# Fitting a minibinder to the strands of a GrlR family protein

The binder covers a surface of beta strands and a short stretch of loop on a GrlR family regulatory protein from Enterobacterales, where hydrophobic and polar side chains lie close together. All structures and binding outcomes here are computed predictions, not assay results.

Target sequence: MIDGLYSVFFQSNTSGFGVGANIGSGVVTAKDNAINGGDFAFFYQGRIEGERLRLHVKQFNAQGTSVFGGLNDFFLNLVVHEQATGQYVLDGTMEGQAQLNLRVVAHKISELVA

Starting 72-residue minibinder: MIVTPEFLQLLAQFQQELAQALKNGDLKRAEEVLAIYEEKFKQLLGYDTEESRRIIKELMDGGRDFVDAIVN

The predicted pose of the binder on its target:
């Protein structure tokens, strides 16, 4: 992913948690393929290697729940697909539970502060 | 760039309302949210510079792309 500040939206599947889609959003930075970001209740950290991202997702605010229900500390294995400059779709699964999947839409909205 | 507390608050509100509309399966509401927040971002950032127009376009395109991904 090119360096920048990104707005992200994401959707998990519901096959492991019942009917309906789980949808969330957040903000991330990409710098030299390092991904750092979060939302109201979770932070995300990882590094892109090639077209793959292993993302750590961890709760810091007990008032929120993940798009996977009560899971609050996990890794995602995502594949990065460039749609256009600064526009990406990421998709993949939770590490250790391949039936749980996530799709992310990411758009660069700003340069990073140096 | 204009990453202020006011911008981040508006961004979070936009993201939350769009996500909620999509959780509810309310595509009419999702379209309303896109229109409402496009105007709110214009009021906050202005629309008279190439940079403000580009940022607002990317914010709305990101929301639109996500709506399309959910529908399709």
């Amino acid at each position: 992913m090119i360096d920048g500040l990104y707005s992200v939206f994401f959707q998990s599947n519901t096959s492991g948690f019942g009917v309906g889609a789980n949808i969330g959003s957040g903000v991330v930075t990409a710098k030299d393929n390092a991904i750092n970001g979060g939302d109201f209740a979770f932070f995300y950290q990882g590094r892109i290697e090639g077209e793959r991202l292993r993302l750590h997702v961890k709760q810091f605010n007990a008032q929120g729940t993940s798009v996977f229900g009560g899971l609050n500390d996990f890794f995602l294995n995502l594949v990065v697909h460039e749609q256009a400059t600064g526009q990406y779709v990421l998709d993949g699964t939770m590490e250790g539970q391949a039936q749980l999947n996530l799709r992310v839409v990411a758009h660069k909205i700003s340069e990073l502060v140096a | 760039m204009i990453v202020t507390p006011e911008f981040l608050q508006l961004l979070a509100q936009f993201q939350q309302e769009l996500a909620q509309a999509l959780k509810n399966g309310d595509l009419k509401r999702a379209e309303e949210v896109l229109a409402i927040y496009e105007e709110k971002f214009k009021q906050l950032l202005g629309y008279d510079t190439e940079e403000s127009r580009r940022i607002i376009k990317e914010l709305m395109d990101g929301g639109r792309d996500f709506v399309d991904a959910i529908v399709n």

Each variant is made from, and compared with, the current lead, initially the starting design. Target residues are marked as such; all others belong to the binder.

## G to T at position 62

Q: True or false: G to T at position 62 would cost some binding.

A: False; predicted binding is retained, and the current lead stays. In helix 3, glycine grazes target F9, V105 and H107. Threonine packs against target S7, F9 and H107, yet the closer contact brings no clear advantage.

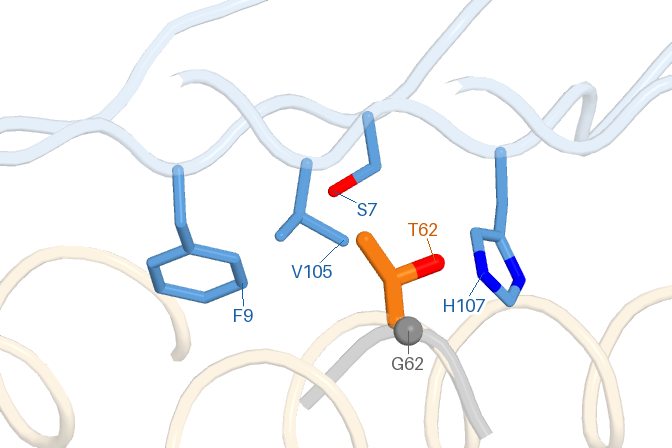
G to T at position 62, with the old residue gray, the new one orange, and target S7, F9, V105 and H107 blue. Here and below, any dashes link polar atoms that lie close in one sampled model; the text follows the consensus of the predictions, so the two can differ.

## L to Y at position 59

Q: Would L to Y at position 59 be preferred over the current lead?

A: No, the current lead is predicted to bind better. L59 in helix 3 rests against target I109, whereas the tyrosine variant cannot be placed reliably. Its ring may be too bulky here.

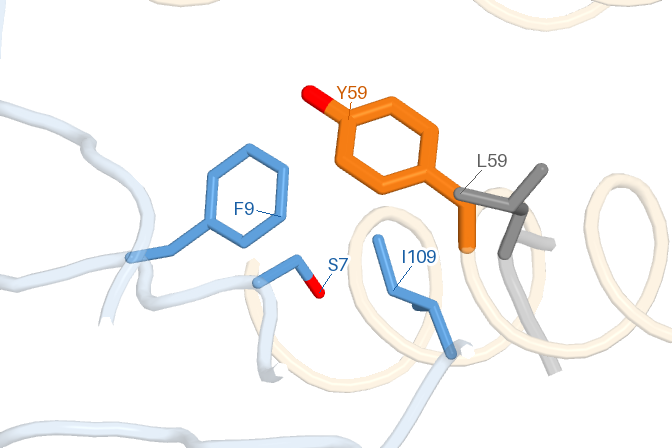
L to Y at position 59, with target S7, F9 and I109.

## I to E at position 55

Q: If the current lead acquires I to E at position 55, which way does binding move?

A: Probably nowhere; the prediction stays flat, and isoleucine remains. Both side chains only brush target I109 from helix 3, which may explain why a charge is tolerated.

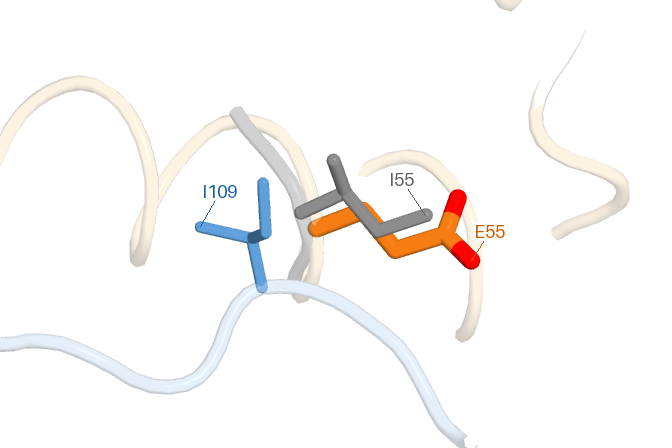
I to E at position 55, with target I109.

## E to R at position 58

Q: Is it true that E to R at position 58 leaves binding unaffected?

A: No, predicted binding drops. E58 in helix 3 hydrogen-bonds to target Q87 and H107. The variant's placement is uncertain, but replacing a negative acceptor with a longer, positive donor plausibly disrupts those bonds.

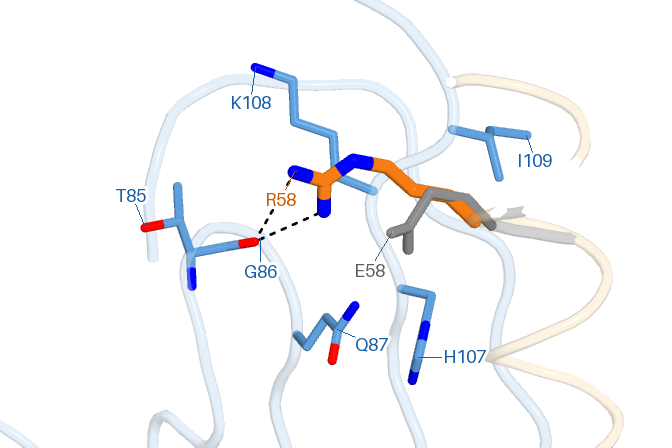
E to R at position 58, with target Q87, H107 and their neighbors.

## L to I at position 59

Q: Does L to I at position 59 compromise recognition of the target?

A: No, modelled recognition is unaffected, and leucine stays. Both isomers pack against target I109, so the branching point seems to matter little.

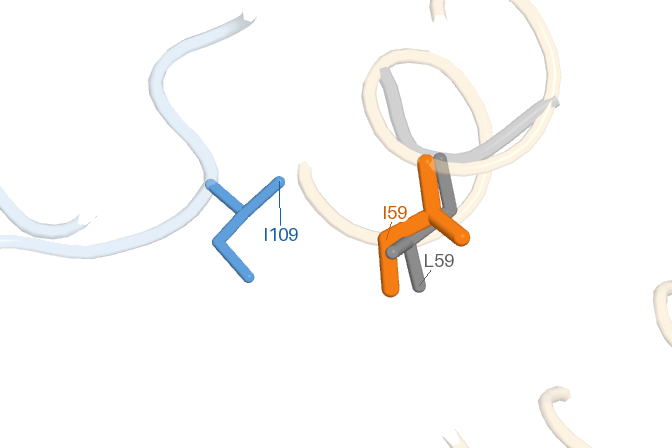
L to I at position 59, with target I109.

## F to V at position 66

Q: Does the binder gain or lose affinity with F to V at position 66?

A: It loses predicted affinity. From helix 3, F66 spreads across target F9, F10, Q11, I23 and V105. The variant has no dependable bound structure; valine is probably too small to span this patch.

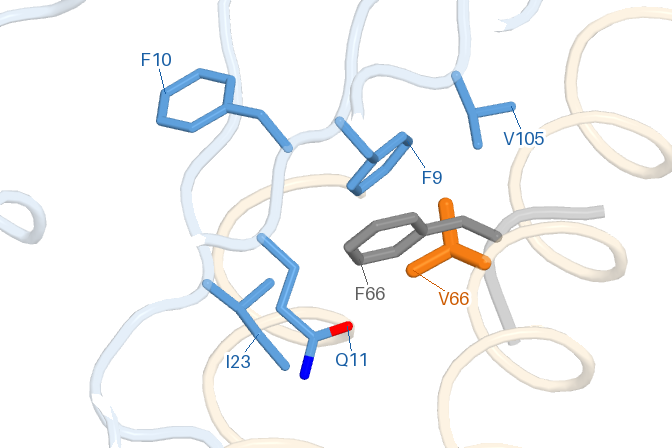
F to V at position 66, with target F9, F10, Q11, I23 and V105.

## F to M at position 7

Q: True or false: F to M at position 7 would weaken binding.

A: False; computed binding holds, and the current lead is unchanged. F7 in helix 1 leans on target I109, while methionine finds no lasting partner, suggesting that this contact is dispensable.

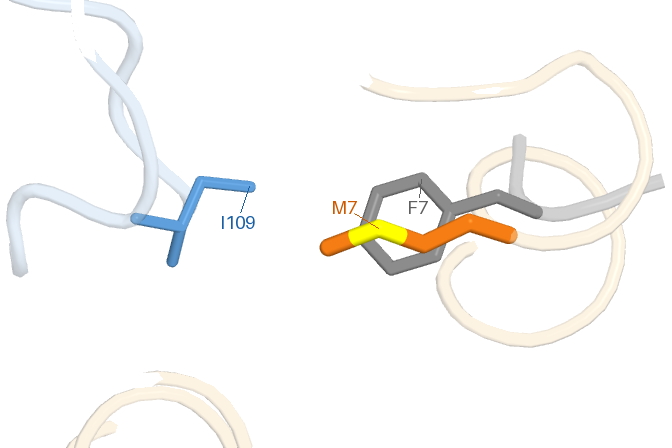
F to M at position 7, with target I109.

## D to S at position 65

Q: Would D to S at position 65 be preferred for engaging the target?

A: No, the current lead is expected to bind better. D65 in helix 3 hydrogen-bonds to target H107. Shorter, uncharged serine may fail to hold that partner, though the variant's contacts are unresolved.

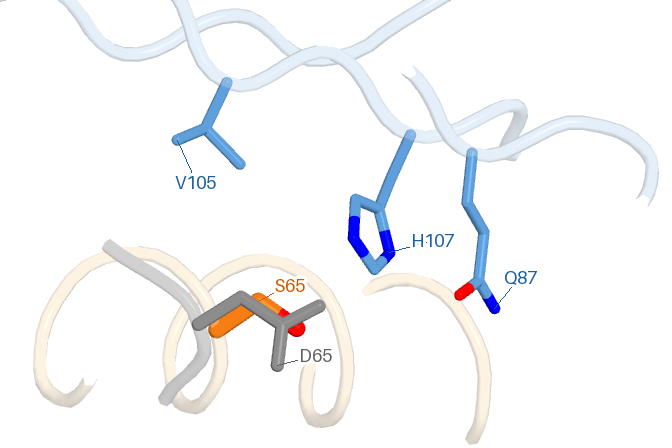
D to S at position 65, with target Q87, V105 and H107.

## Q to K at position 15

Q: Suppose the current lead takes Q to K at position 15. Where does binding go?

A: Downward, the prediction says. Q15 in helix 1 hydrogen-bonds to target S7 and the backbone of target G26, while packing against target F9 and S25. The variant settles into no clear arrangement. Lysine cannot accept hydrogen bonds as an amide can, and its charge may be costly to bury.

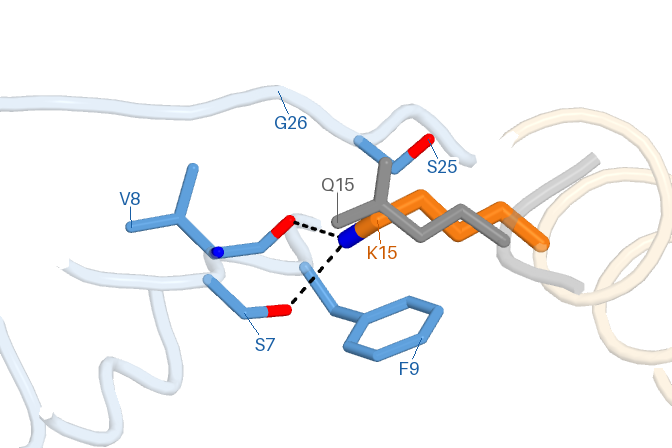
Q to K at position 15, with target S7, F9, S25 and G26.

## Q to Y at position 15

Q: Is binding unaffected by Q to Y at position 15?

A: No, computed binding falls. No trustworthy placement emerges, but a large, rigid ring probably cannot reproduce glutamine's bonds to target S7 and G26. Glutamine stays.

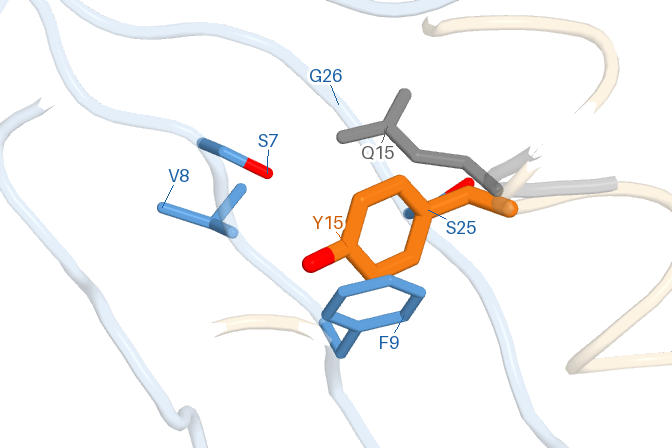
Q to Y at position 15, laid onto the earlier design's pose, with target S7, F9, S25 and G26.

## F to Y at position 7 and A to G at position 69

Q: Do F to Y at position 7 and A to G at position 69 together compromise recognition?

A: Yes, predicted recognition suffers, so neither is kept. Beforehand, F7 meets target I109 and A69 in helix 3 skims target V105; the new contacts are uncertain. The added hydroxyl may fit poorly, or glycine may loosen the helix, but their effects cannot be separated.

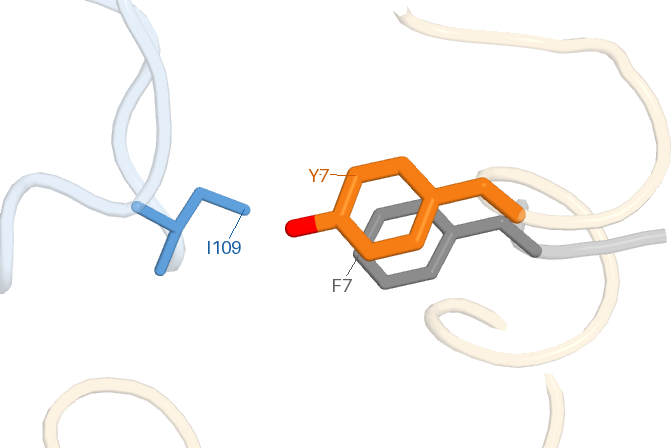
F to Y at position 7, with target I109.

## I to V at position 70

Q: Is affinity gained or lost with I to V at position 70?

A: Predicted affinity is gained, and this variant becomes the current lead. In helix 3, isoleucine packs against target Q11 and I23, while the smaller valine keeps only target I23. These contacts do not explain the gain.

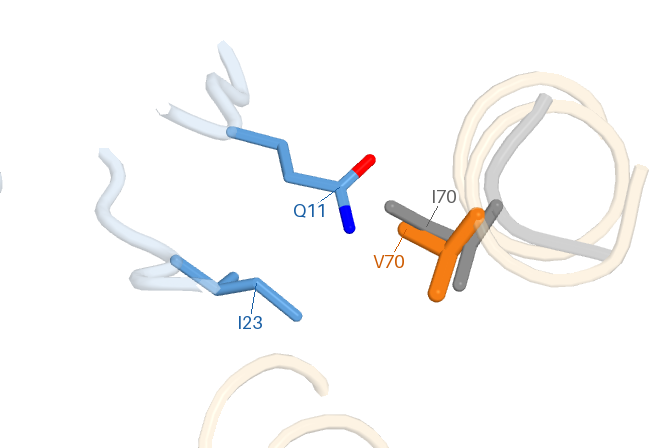
I to V at position 70, with target Q11 and I23.

## A to M at position 69

Q: True or false: A to M at position 69 would sacrifice some binding.

A: False; modelled binding improves, and the mutation carries forward. Alanine hardly reaches target Q11, R103 and V105. Methionine lies against target V89, R103 and V105, and its backbone hydrogen-bonds to target R103. Its long, flexible side chain probably covers surface that alanine leaves open.

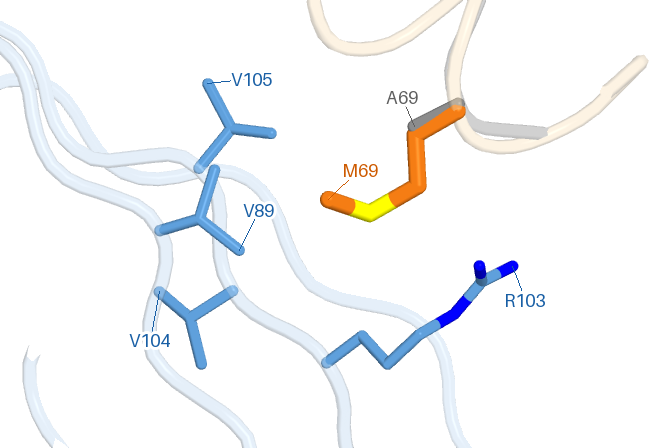
A to M at position 69, with target V89, R103 and V105.

## A to V at position 19

Q: Would A to V at position 19 be preferred over the current lead?

A: Yes, it is predicted to bind far better and becomes the current lead. In helix 1, alanine only grazes target I23, whereas valine nestles against target F9, I23 and G24, plausibly burying more hydrophobic surface. Meanwhile, M69 takes over target F10 and Q11 from F66, which also releases target V105.

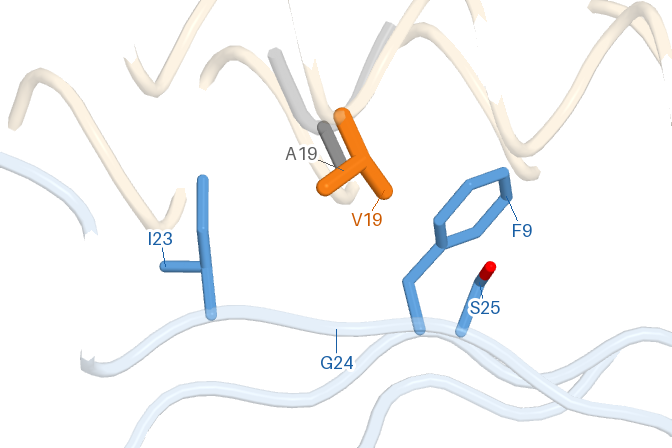
A to V at position 19, with target F9, I23, G24 and S25.

## V to S at position 19

Q: If the current lead acquires V to S at position 19, which direction does binding take?

A: Downward in the prediction, so valine stays. Its packing gives way to faint contact with target F9, I23, G24 and S25. A small polar side chain probably suits this greasy patch poorly.

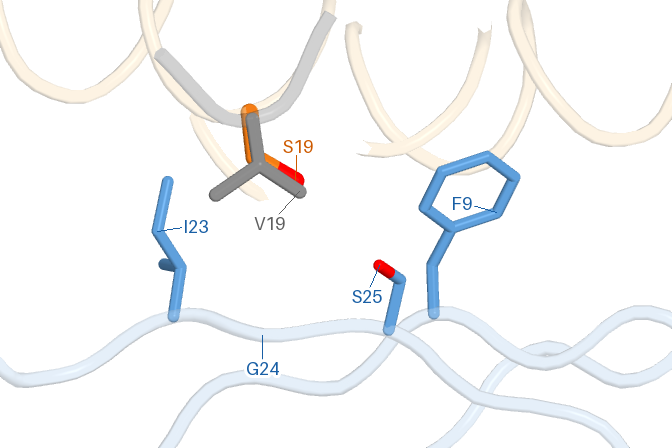
V to S at position 19, with target F9, I23, G24 and S25.

## K to R at position 23 and I to T at position 55

Q: Is it true that K to R at position 23 with I to T at position 55 leaves binding unchanged?

A: No, predicted binding rises, and both join the current lead. In helix 1, arginine keeps lysine's packing against target G20 and I23 and adds hydrogen bonds to their backbones. T55 replaces a glancing contact with packing against target I109 and a hydrogen bond to its backbone, while E58 loses packing against target H107. The new bonds may explain the gain, but neither mutation can be credited alone.

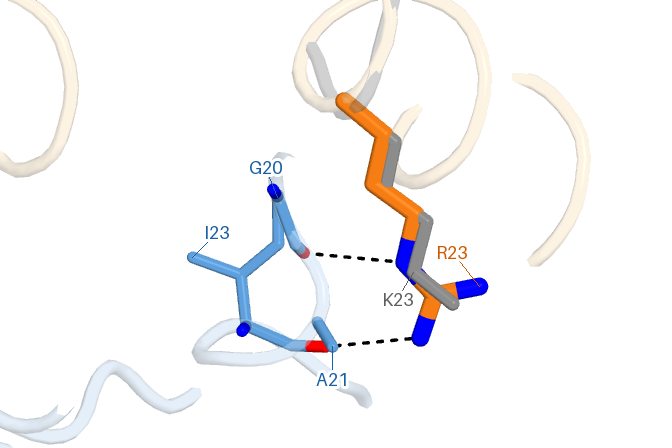
K to R at position 23, with target G20, A21 and I23.

## D to F at position 65 and V to T at position 70

Q: Do D to F at position 65 and V to T at position 70 compromise recognition?

A: Yes, predicted recognition is far worse, and both are set aside. F65 keeps packing against target V105 and adds target V89, but loses aspartate's hydrogen bond to target H107. V70 brushes target Q11 and I23; the more polar threonine brushes only the former.

Elsewhere, the G62 backbone bonds to target H107 and F66 regains target F10 and Q11, while packing is lost between R23 and target I23 and between M69 and target F10. Losing aspartate is a plausible cause, given the serine result at position 65, but threonine may contribute.

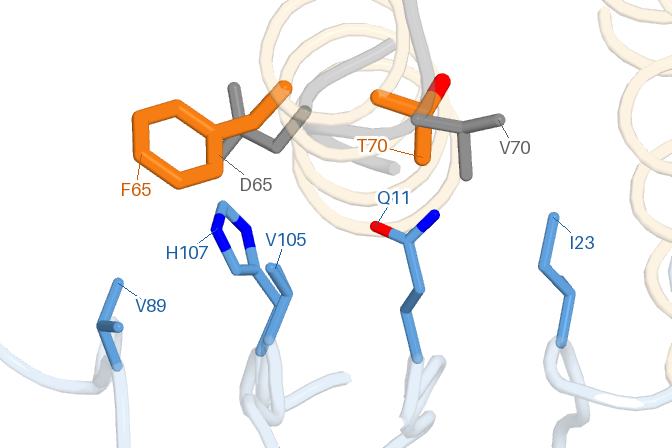
D to F at position 65 and V to T at position 70, with target Q11, I23, V89, V105 and H107.

## E to K at position 38

Q: Does E to K at position 38 raise or lower affinity?

A: Neither; computed affinity is conserved, and glutamate stays. This helix 2 position makes no sustained target contact with either charge.

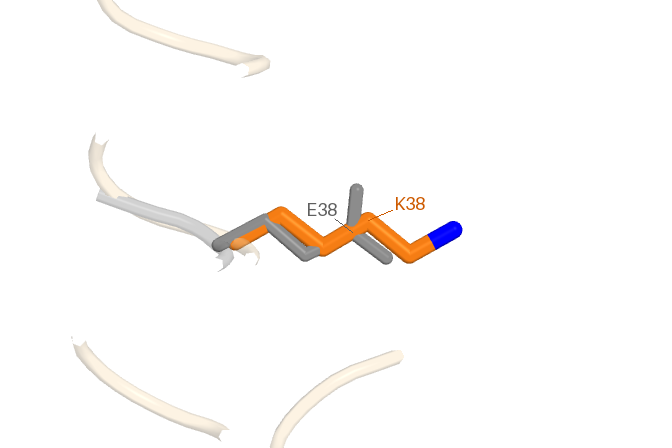
E to K at position 38, with no target residue close enough to draw.

## V to A at position 19 and L to S at position 59

Q: True or false: V to A at position 19 with L to S at position 59 would cost some binding.

A: False; predicted binding is about the same, and the current lead stands. A19 gives up valine's packing and just grazes target I23, while S59 only skims leucine's partner, target I109. Packing shifts elsewhere: E58 trades target Q87 for target I109, F66 gains target F10 and Q11, D65 loses target V105, and M69 loses target F10. This may compensate, but given valine's large earlier benefit, the contacts do not fully explain the tie.

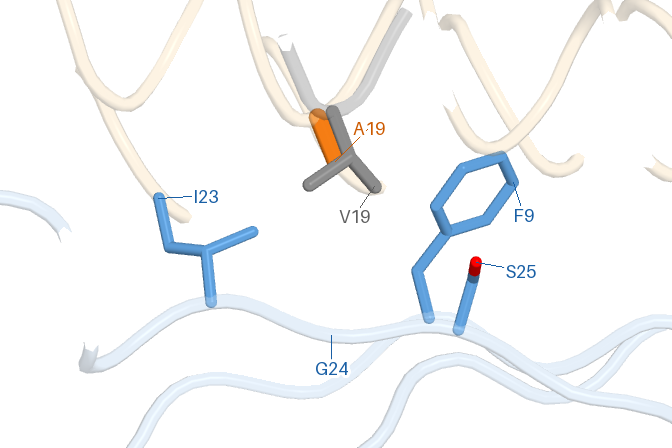
V to A at position 19, with target F9, I23, G24 and S25.

## The resulting design

The best design combines A to V at position 19, K to R at position 23, I to T at position 55, A to M at position 69 and I to V at position 70. It is predicted to bind far better than the start, with a confidently modelled interface.

Final sequence: MIVTPEFLQLLAQFQQELVQALRNGDLKRAEEVLAIYEEKFKQLLGYDTEESRRTIKELMDGGRDFVDMVVN

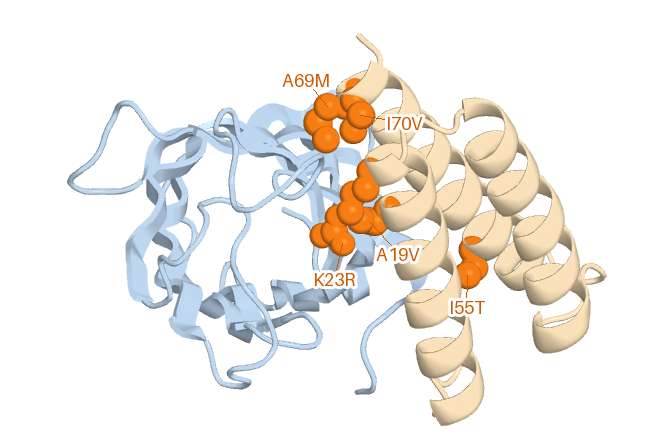
The final complex, with the target pale blue, the binder pale orange and side chains that differ from the start as orange spheres.

## What this target wants from a binder

The predictions favor hydrophobic cover from helices 1 and 3: a large aromatic at position 66 over target F9 and I23, and a long, flexible side chain at 69 against target R103 and V105. Valine is favored at 70 and at 19, although alanine at 19 is tolerated alongside serine at 59.

Around this packing, they favor well-matched polar groups: glutamine at 15 for target S7 and G26, glutamate at 58 for target Q87 and H107, and aspartate at 65 for target H107. R23 and T55, which both bond to the target's backbone, are favored as a pair.

Positions 7, 38 and 62 allow some latitude. The predictions argue against replacing Q15, E58 or D65, shrinking F66, or placing serine at 19 or tyrosine at 59.